# Editing a nanobody against RadC

The target is the DNA repair protein RadC from Lentisphaera, possibly a single domain of it.

Target sequence: MIEFETLNVEQGVRYTNDNLDLYKTILVSFYEDYKDAFIKLTQLSNNDLESCHILAHSLKGTTAIIGSEQLPPLFYAIETAAKENSTELATCIEAVKEPFSAMINELKAKGFSE

Starting nanobody, numbered sequentially: QVQLVESGGGLVQAGDSLTLSCAASGRTSGIKTMGWFRQHPGKEREFVASIIWYGDYTYYADSVKGRFTISRDDVKNMVYLQMNSLKPEDTAVYYCAAALFGIIGGDDDAFYYWGQGTQVTVSS

In silico complex, binder last:
Amino acid sequence: MIEFETLNVEQGVRYTNDNLDLYKTILVSFYEDYKDAFIKLTQLSNNDLESCHILAHSLKGTTAIIGSEQLPPLFYAIETAAKENSTELATCIEAVKEPFSAMINELKAKGFSE
Amino acid sequence: QVQLVESGGGLVQAGDSLTLSCAASGRTSGIKTMGWFRQHPGKEREFVASIIWYGDYTYYADSVKGRFTISRDDVKNMVYLQMNSLKPEDTAVYYCAAALFGIIGGDDDAFYYWGQGTQVTVSS
């Protein structure tokens, strides 16, 4: 059985209708697509607010699907701040840095980086 | 940032087949699920079929299982809905939709981009 500190694996597998192979495929694809997403969110927040909003939306949904409990509300805050052009956007992005990095590092450590 | 354009709708007879196409353009790299929904006159939009980019897993509404097939061509950024054994009750506006994460099932709130719709009319 796969175990993570940063992911509720049982819930993530349930979202795939108990398809563990699909779940593992999603984890590998997540790492490849999003390993640098914090840097990208930061850059977009200064240069392209619409894309920042869209990326935050994607990360909210995708982190929920793989079983993160901590990250979806943080990405929801970023999504909302970007949509509203809020002065809190940079603070919301900074708040996700450490928990996002922890999950990415755990994915890599458990062999989902390729 | 993503545009979805449906095509292939039209008027057919009961028992006929029809293939709908959906072309995705723009910043499509974030799309992880494509789906088809339909809306009968005076009713809420309902899920028809979806395909997840991860391993091409497919899901269907019970009303179309065995008759409809969803597929994709990632080189062309196309998604298709092959509709066989059409019935008058399949008459609806069919919408292509895209989600930015892998979705099991047909919750339309999870789909971020929507096409304009294409009419399918099946006469008895």

All structures and changes in binding described here are computed, not measured.

## Design 1: W53S/L100P/G102Y/Y112L

In the nanobody's CDR3 loop, Leu100 rests against target Ser58, Gly102 grazes Ile65, and Tyr112 lies along His53, Ile54 and His57, hydrogen-bonding to His53. Trp53 in CDR2 makes no lasting contact. With all four replaced, predicted affinity is lower, and the starting design remains the running best. The variant cannot be placed reliably, so contacts offer no explanation.

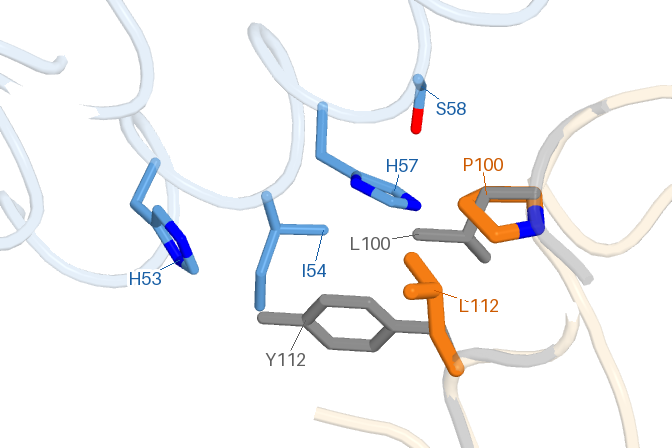
Y112L and L100P, laid onto the earlier pose near target His53, Ile54, His57 and Ser58, with old side chains gray, new ones orange and target residues blue. In every panel, a dashed line is a polar contact in that particular model; the text goes by what most predictions agree on, which may be fewer bonds.

## Design 2: G102Y/I104P

Gly102 has no side chain to offer, and nearby Ile104 touches target Thr16. The edited nanobody is predicted to bind more tightly and becomes the running best. Tyr102 takes over target Ile26 and Ser29 from the binder's Tyr54, while Pro104 meets Tyr15, Thr16, Ile26 and Ile65. Binder Lys32 gains a hydrogen bond to Ser29. The two rings probably cover this largely nonpolar patch better, and proline may stiffen the loop.

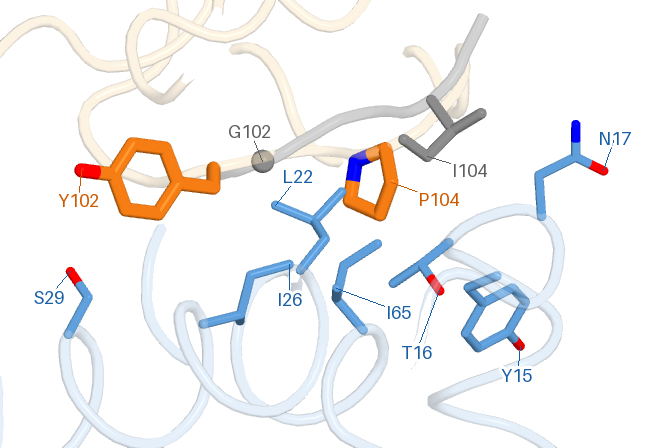
I104P and G102Y among target Tyr15, Thr16, Ile26, Ser29 and Ile65.

## Design 3: D109Y/Y112F

Asp109 in CDR3 hydrogen-bonds through its backbone to target His57, and Tyr112 bonds to His53. Predicted affinity is about the same, so neither edit is kept. Tyr109 retains the backbone bond and reaches target Gly61, while Phe112 loses His53. That hydrogen bond seems dispensable, though new contacts may offset its loss.

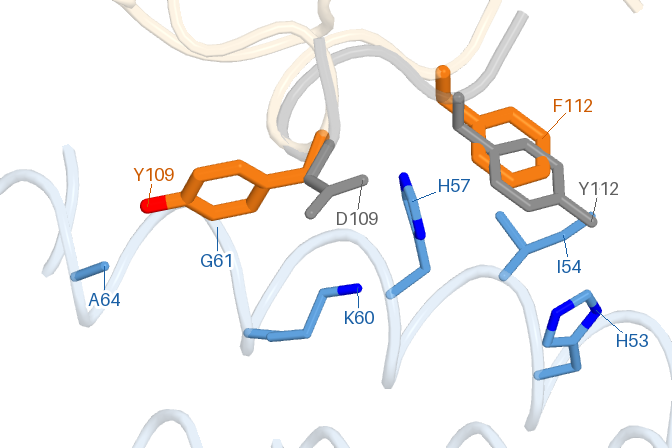
Y112F and D109Y near target His53, Ile54, His57 and Gly61.

## Design 4: Y59Q/Y102K

Tyr59 in CDR2 brushes target Thr16, Asn17 and Leu22, and Tyr102 covers Ile26 and Ser29. This variant is predicted to bind more weakly and is dropped. Its position is uncertain, but charged lysine is plausibly a poor substitute for a ring beside Ile26.

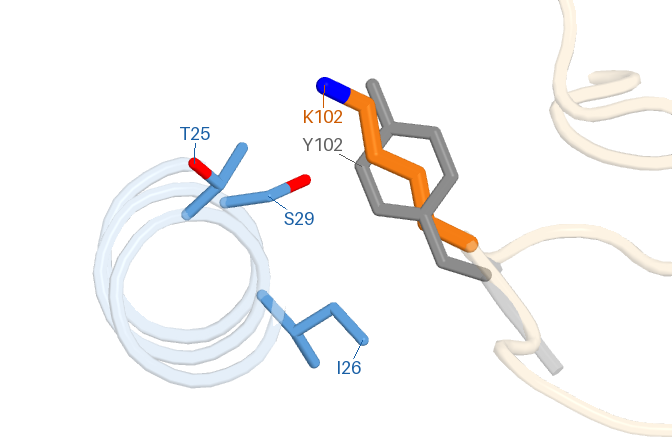
Y102K near target Thr25, Ile26 and Ser29.

## Design 5: G30S/Y112L

Gly30 in CDR1 has no regular partner, whereas Tyr112 lies along target His53, Ile54 and His57. Predicted affinity hardly changes, and the running best stands. Ser30 also finds no partner, and Leu112 only skims target Ile54 and Ser58, suggesting that position 112 needs no ring.

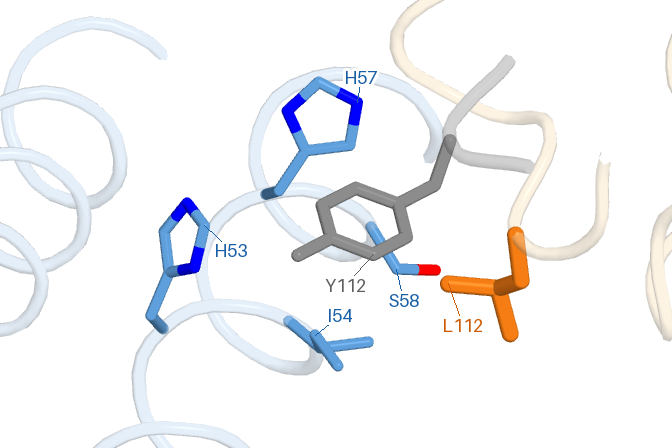
Y112L beside target His53, Ile54, His57 and Ser58.

## Design 6: A110N/Y112S

Ala110 in CDR3 grazes target His57, which Tyr112 also contacts. Predicted affinity is much higher, making this the running best. Yet Asn110 only brushes target Gly61 and Ile65, and Ser112 holds no contact. In CDR2, Ile52 now meets target Leu22, and Tyr59 hydrogen-bonds to the Thr16 backbone. The nanobody may settle better without the bulky ring, but the two edits cannot be credited separately.

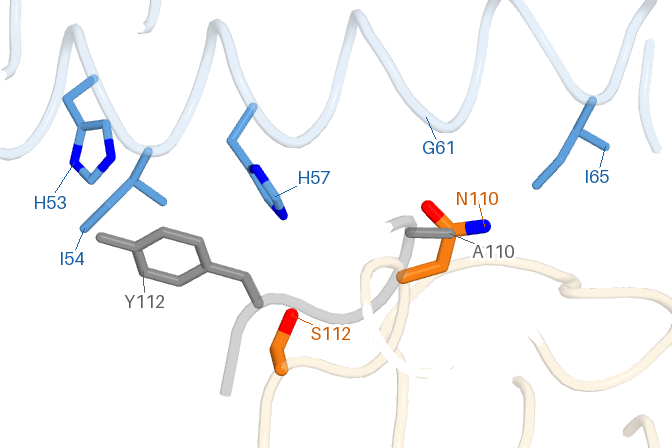
Y112S and A110N near target His53, Ile54, His57, Gly61 and Ile65.

## Design 7: Y59L/P104W

Tyr59 touches target Thr16 and Asn17, while Pro104 nestles among Tyr15, Thr16, Ile26 and Ile65. The variant is predicted to bind far more weakly and is discarded. No dependable pose emerges. Tryptophan may be too large for the proline's site, and leucine cannot supply the tyrosine's hydrogen bond.

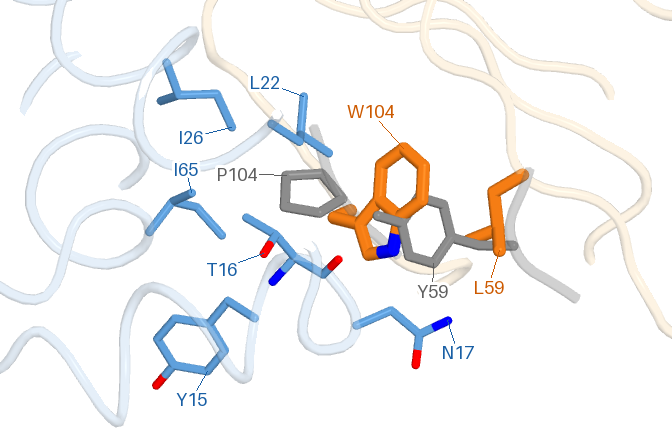
P104W and Y59L near target Tyr15, Thr16, Asn17, Ile26 and Ile65.

## Design 8: Y54L/Y102F

Tyr54 in CDR2 lies against target Leu22 and Thr25, and Tyr102 against Ile26 and Ser29. Predicted affinity falls sharply, so both tyrosines stay. Phe102 keeps the same partners, but Leu54 reaches only Thr25, and binder Tyr59 loses target Thr16. A looser CDR2 may be responsible, although the missing hydroxyl at 102 could also matter.

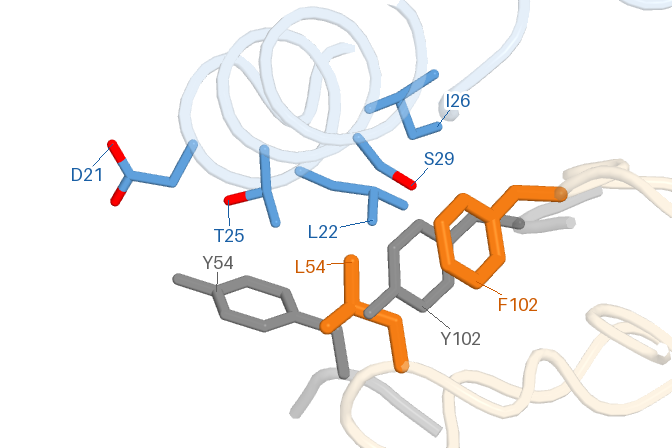
Y102F and Y54L beside target Leu22, Thr25, Ile26 and Ser29.

## Design 9: I52M/Y59T

Ile52 contacts target Leu22, and Tyr59 bonds to the Thr16 backbone. Weaker binding is predicted, and the edits are set aside. Met52 still meets Leu22, but Thr59 seems too short to reach the target. Binder Lys32 also loses its bond to Ser29.

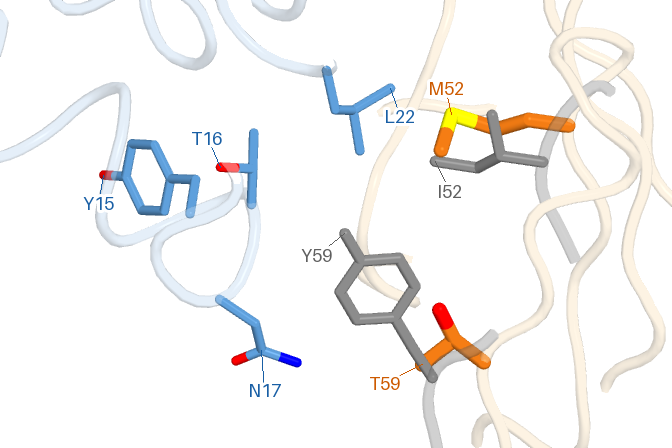
Y59T and I52M near target Thr16, Asn17 and Leu22.

## Design 10: I52L/I103D/G105T/F111Y

Ile52 touches target Leu22. In CDR3, Ile103 skims Ile65, while Gly105 and Phe111 have no stable partners. Predicted affinity is higher, and all four edits enter the running best. Leu52 keeps Leu22, and Asp103 and Tyr111 make only glancing contacts. Thr105 now sits against target Tyr15 and Ile65, plausibly extending the covered nonpolar patch, though its contribution is not isolated. Binder Leu100 gains a backbone hydrogen bond to Tyr34. Tyr59 loses its bond to Thr16, which therefore appears nonessential.

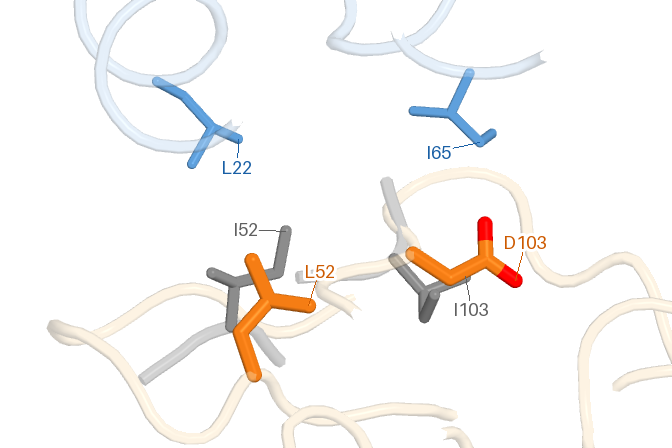
I52L and I103D with target Leu22 and Ile65.

## Design 11: L52M/Y59A

Leu52 rests on target Leu22, and Tyr59 now just brushes Asn17 and Leu22. This pair is predicted to bind more weakly and is not kept. Met52 retains Leu22, Ala59 loses touch, and the bond from binder Lys32 to Ser29 disappears. As in design 9, flexible methionine or the missing ring could be the cause.

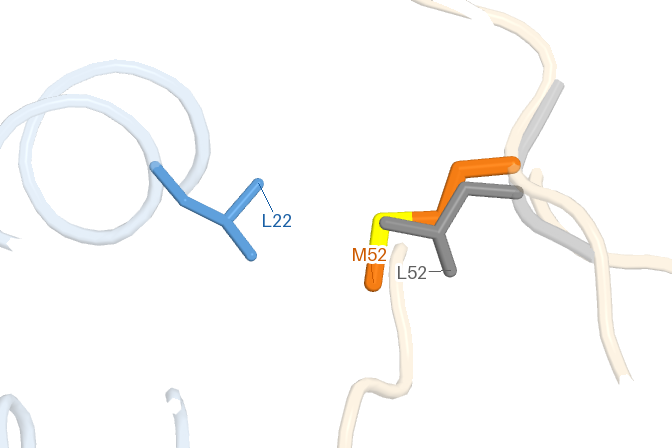
L52M beside target Leu22.

## Design 12: Y54Q/Y57L

These CDR2 tyrosines touch target Thr25 and Leu22, respectively. Predicted affinity drops, leaving the running best unchanged. Gln54 and Leu57 keep those partners, but binder Lys32 again loses its bond to Ser29. Broad rings may seat the loop better than smaller side chains do.

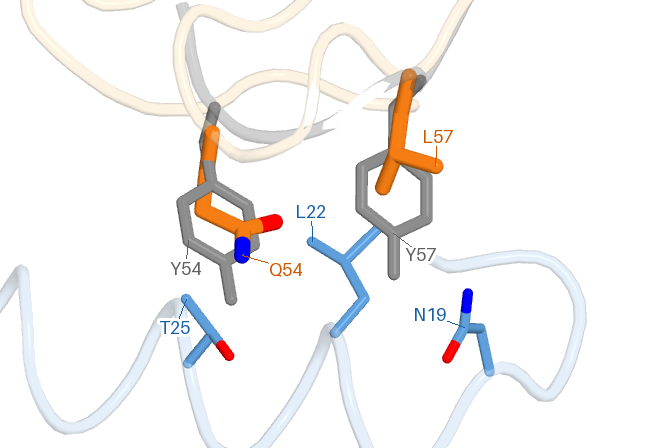
Y57L and Y54Q near target Asn19, Leu22 and Thr25.

## Design 13: Y57W/S112R

Tyr57 contacts target Leu22, and Ser112, in the current running best, hydrogen-bonds to His57. Much weaker binding is predicted, and neither edit is retained. Trp57 adds target Asn19, but Arg112 trades the His57 bond for contact with Ile54, and binder Leu100 loses its bond to Tyr34. Renewed bulk at 112 may displace CDR3, though tryptophan could share the blame.

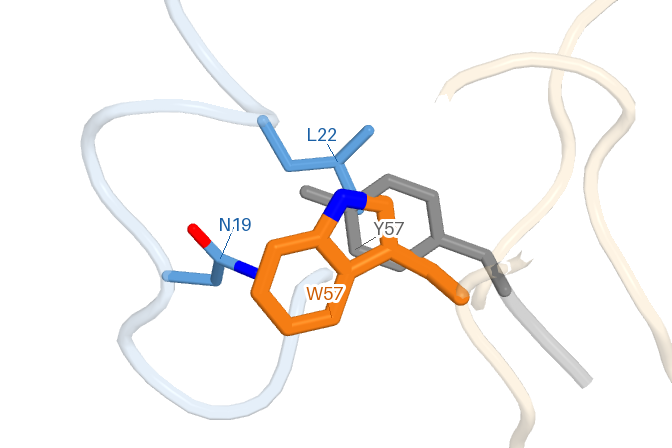
Y57W beside target Asn19 and Leu22.

## Design 14: L52W/Y54E/Y57L/L100F

Leu52 and Tyr57 share target Leu22, Tyr54 touches Thr25, and the Leu100 backbone bonds to Tyr34. Predicted affinity is far lower, and the variant is abandoned. Trp52 spreads across target Tyr15, Thr16, Leu22 and Ile26, Glu54 adds Leu22, and Leu57 shifts to Thr16 and Asn17. Phe100 loses the backbone bond, and binder Tyr102, Pro104 and Thr105 each lose a partner. The tryptophan may be crowding CDR3 out of its site.

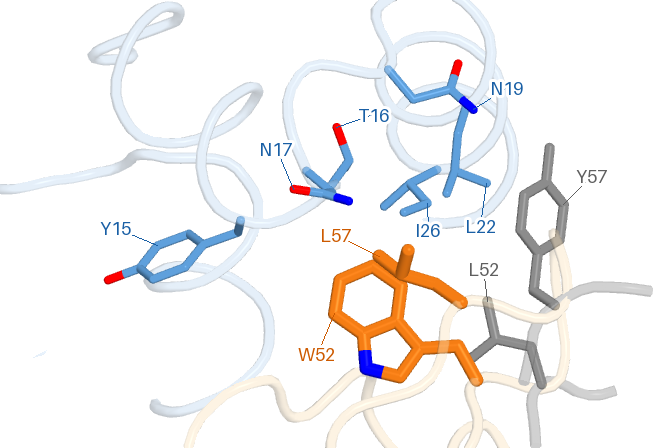
L52W and Y57L among target Tyr15, Thr16, Asn17, Leu22 and Ile26.

## Design 15: Y54W/Y102V/P104V/Y113V

Tyr54 meets target Thr25, Tyr102 covers Ile26 and Ser29, Pro104 touches Thr16, Ile26 and Ile65, and Tyr113 in CDR3 grazes Ile54. The variant is predicted to bind much more weakly and is not carried forward. Trp54 adds target Leu22, but Val102 keeps only Ile26, Val104 meets only Tyr15, and Val113 has no partner. Valine is nonpolar, yet apparently cannot reproduce the fit of the rings at 102 and 104.

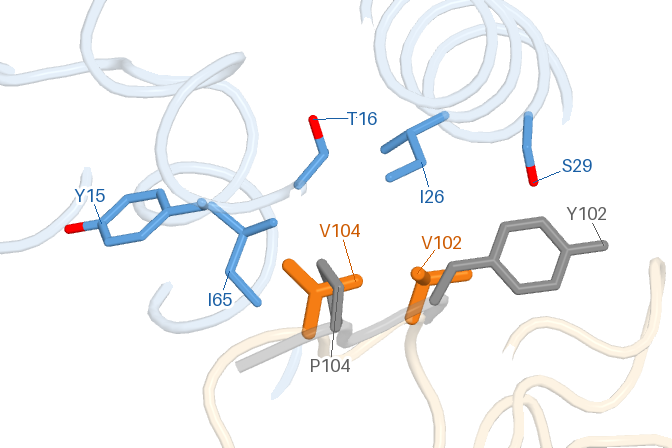
P104V and Y102V near target Tyr15, Thr16, Ile26, Ser29 and Ile65.

## Design 16: Y57L/P104G

Tyr57 lies against target Leu22, and Pro104 against Thr16, Ile26 and Ile65. Predicted affinity is much lower, so the running best stays. The pose is unreliable, but glycine would remove both proline's nonpolar surface and its restraint on the loop.

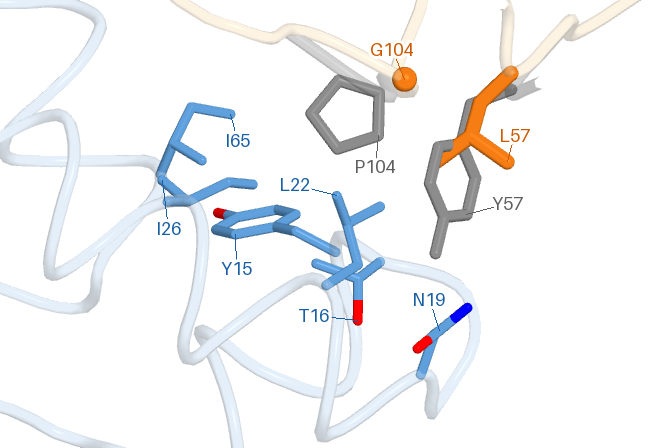
P104G and Y57L, laid onto the earlier pose near target Thr16, Leu22, Ile26 and Ile65.

## The resulting nanobody

Design 10 is the best overall, carrying I52L/G102Y/I103D/I104P/G105T/A110N/F111Y/Y112S. It is predicted to bind far more tightly than the start, with a confidently modelled interface.

Final sequence: QVQLVESGGGLVQAGDSLTLSCAASGRTSGIKTMGWFRQHPGKEREFVASILWYGDYTYYADSVKGRFTISRDDVKNMVYLQMNSLKPEDTAVYYCAAALFYDPTGDDDNYSYWGQGTQVTVSS

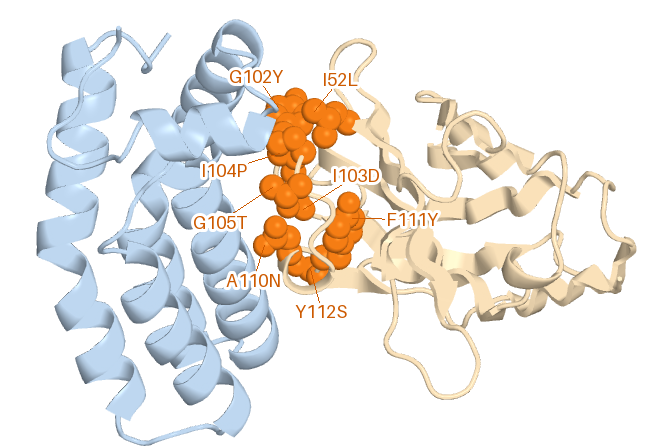
The whole final complex, with the target pale blue, the binder pale orange and side chains that differ from the start as orange spheres.

## What this target wants

The predictions favor a CDR3 that closely covers target Tyr15, Thr16, Ile26 and Ile65, using tyrosine at 102, compact proline at 104 and threonine at 105. Binder Phe101 adds a ring against target Ser58, Gly61, Thr62 and Ile65. In CDR2, they favor a branched aliphatic residue at 52 and tyrosines at 54, 57 and 59, around target Leu22 and Thr25.

Polar contacts complete the modelled interface. Binder Lys32 bonds to target Ser29 and forms a salt bridge with Asp33, Asp109 pairs with Lys60, and the Leu100 backbone bonds to Tyr34. Small, polar Ser112 and the Asp109 backbone both engage target His57.

The predictions disfavor replacing Tyr102, Pro104 or the CDR2 tyrosines, and placing methionine or tryptophan at 52 or arginine at 112. Because every design combines edits, these preferences remain inferences. Extra contacts from a larger side chain do not by themselves raise predicted affinity.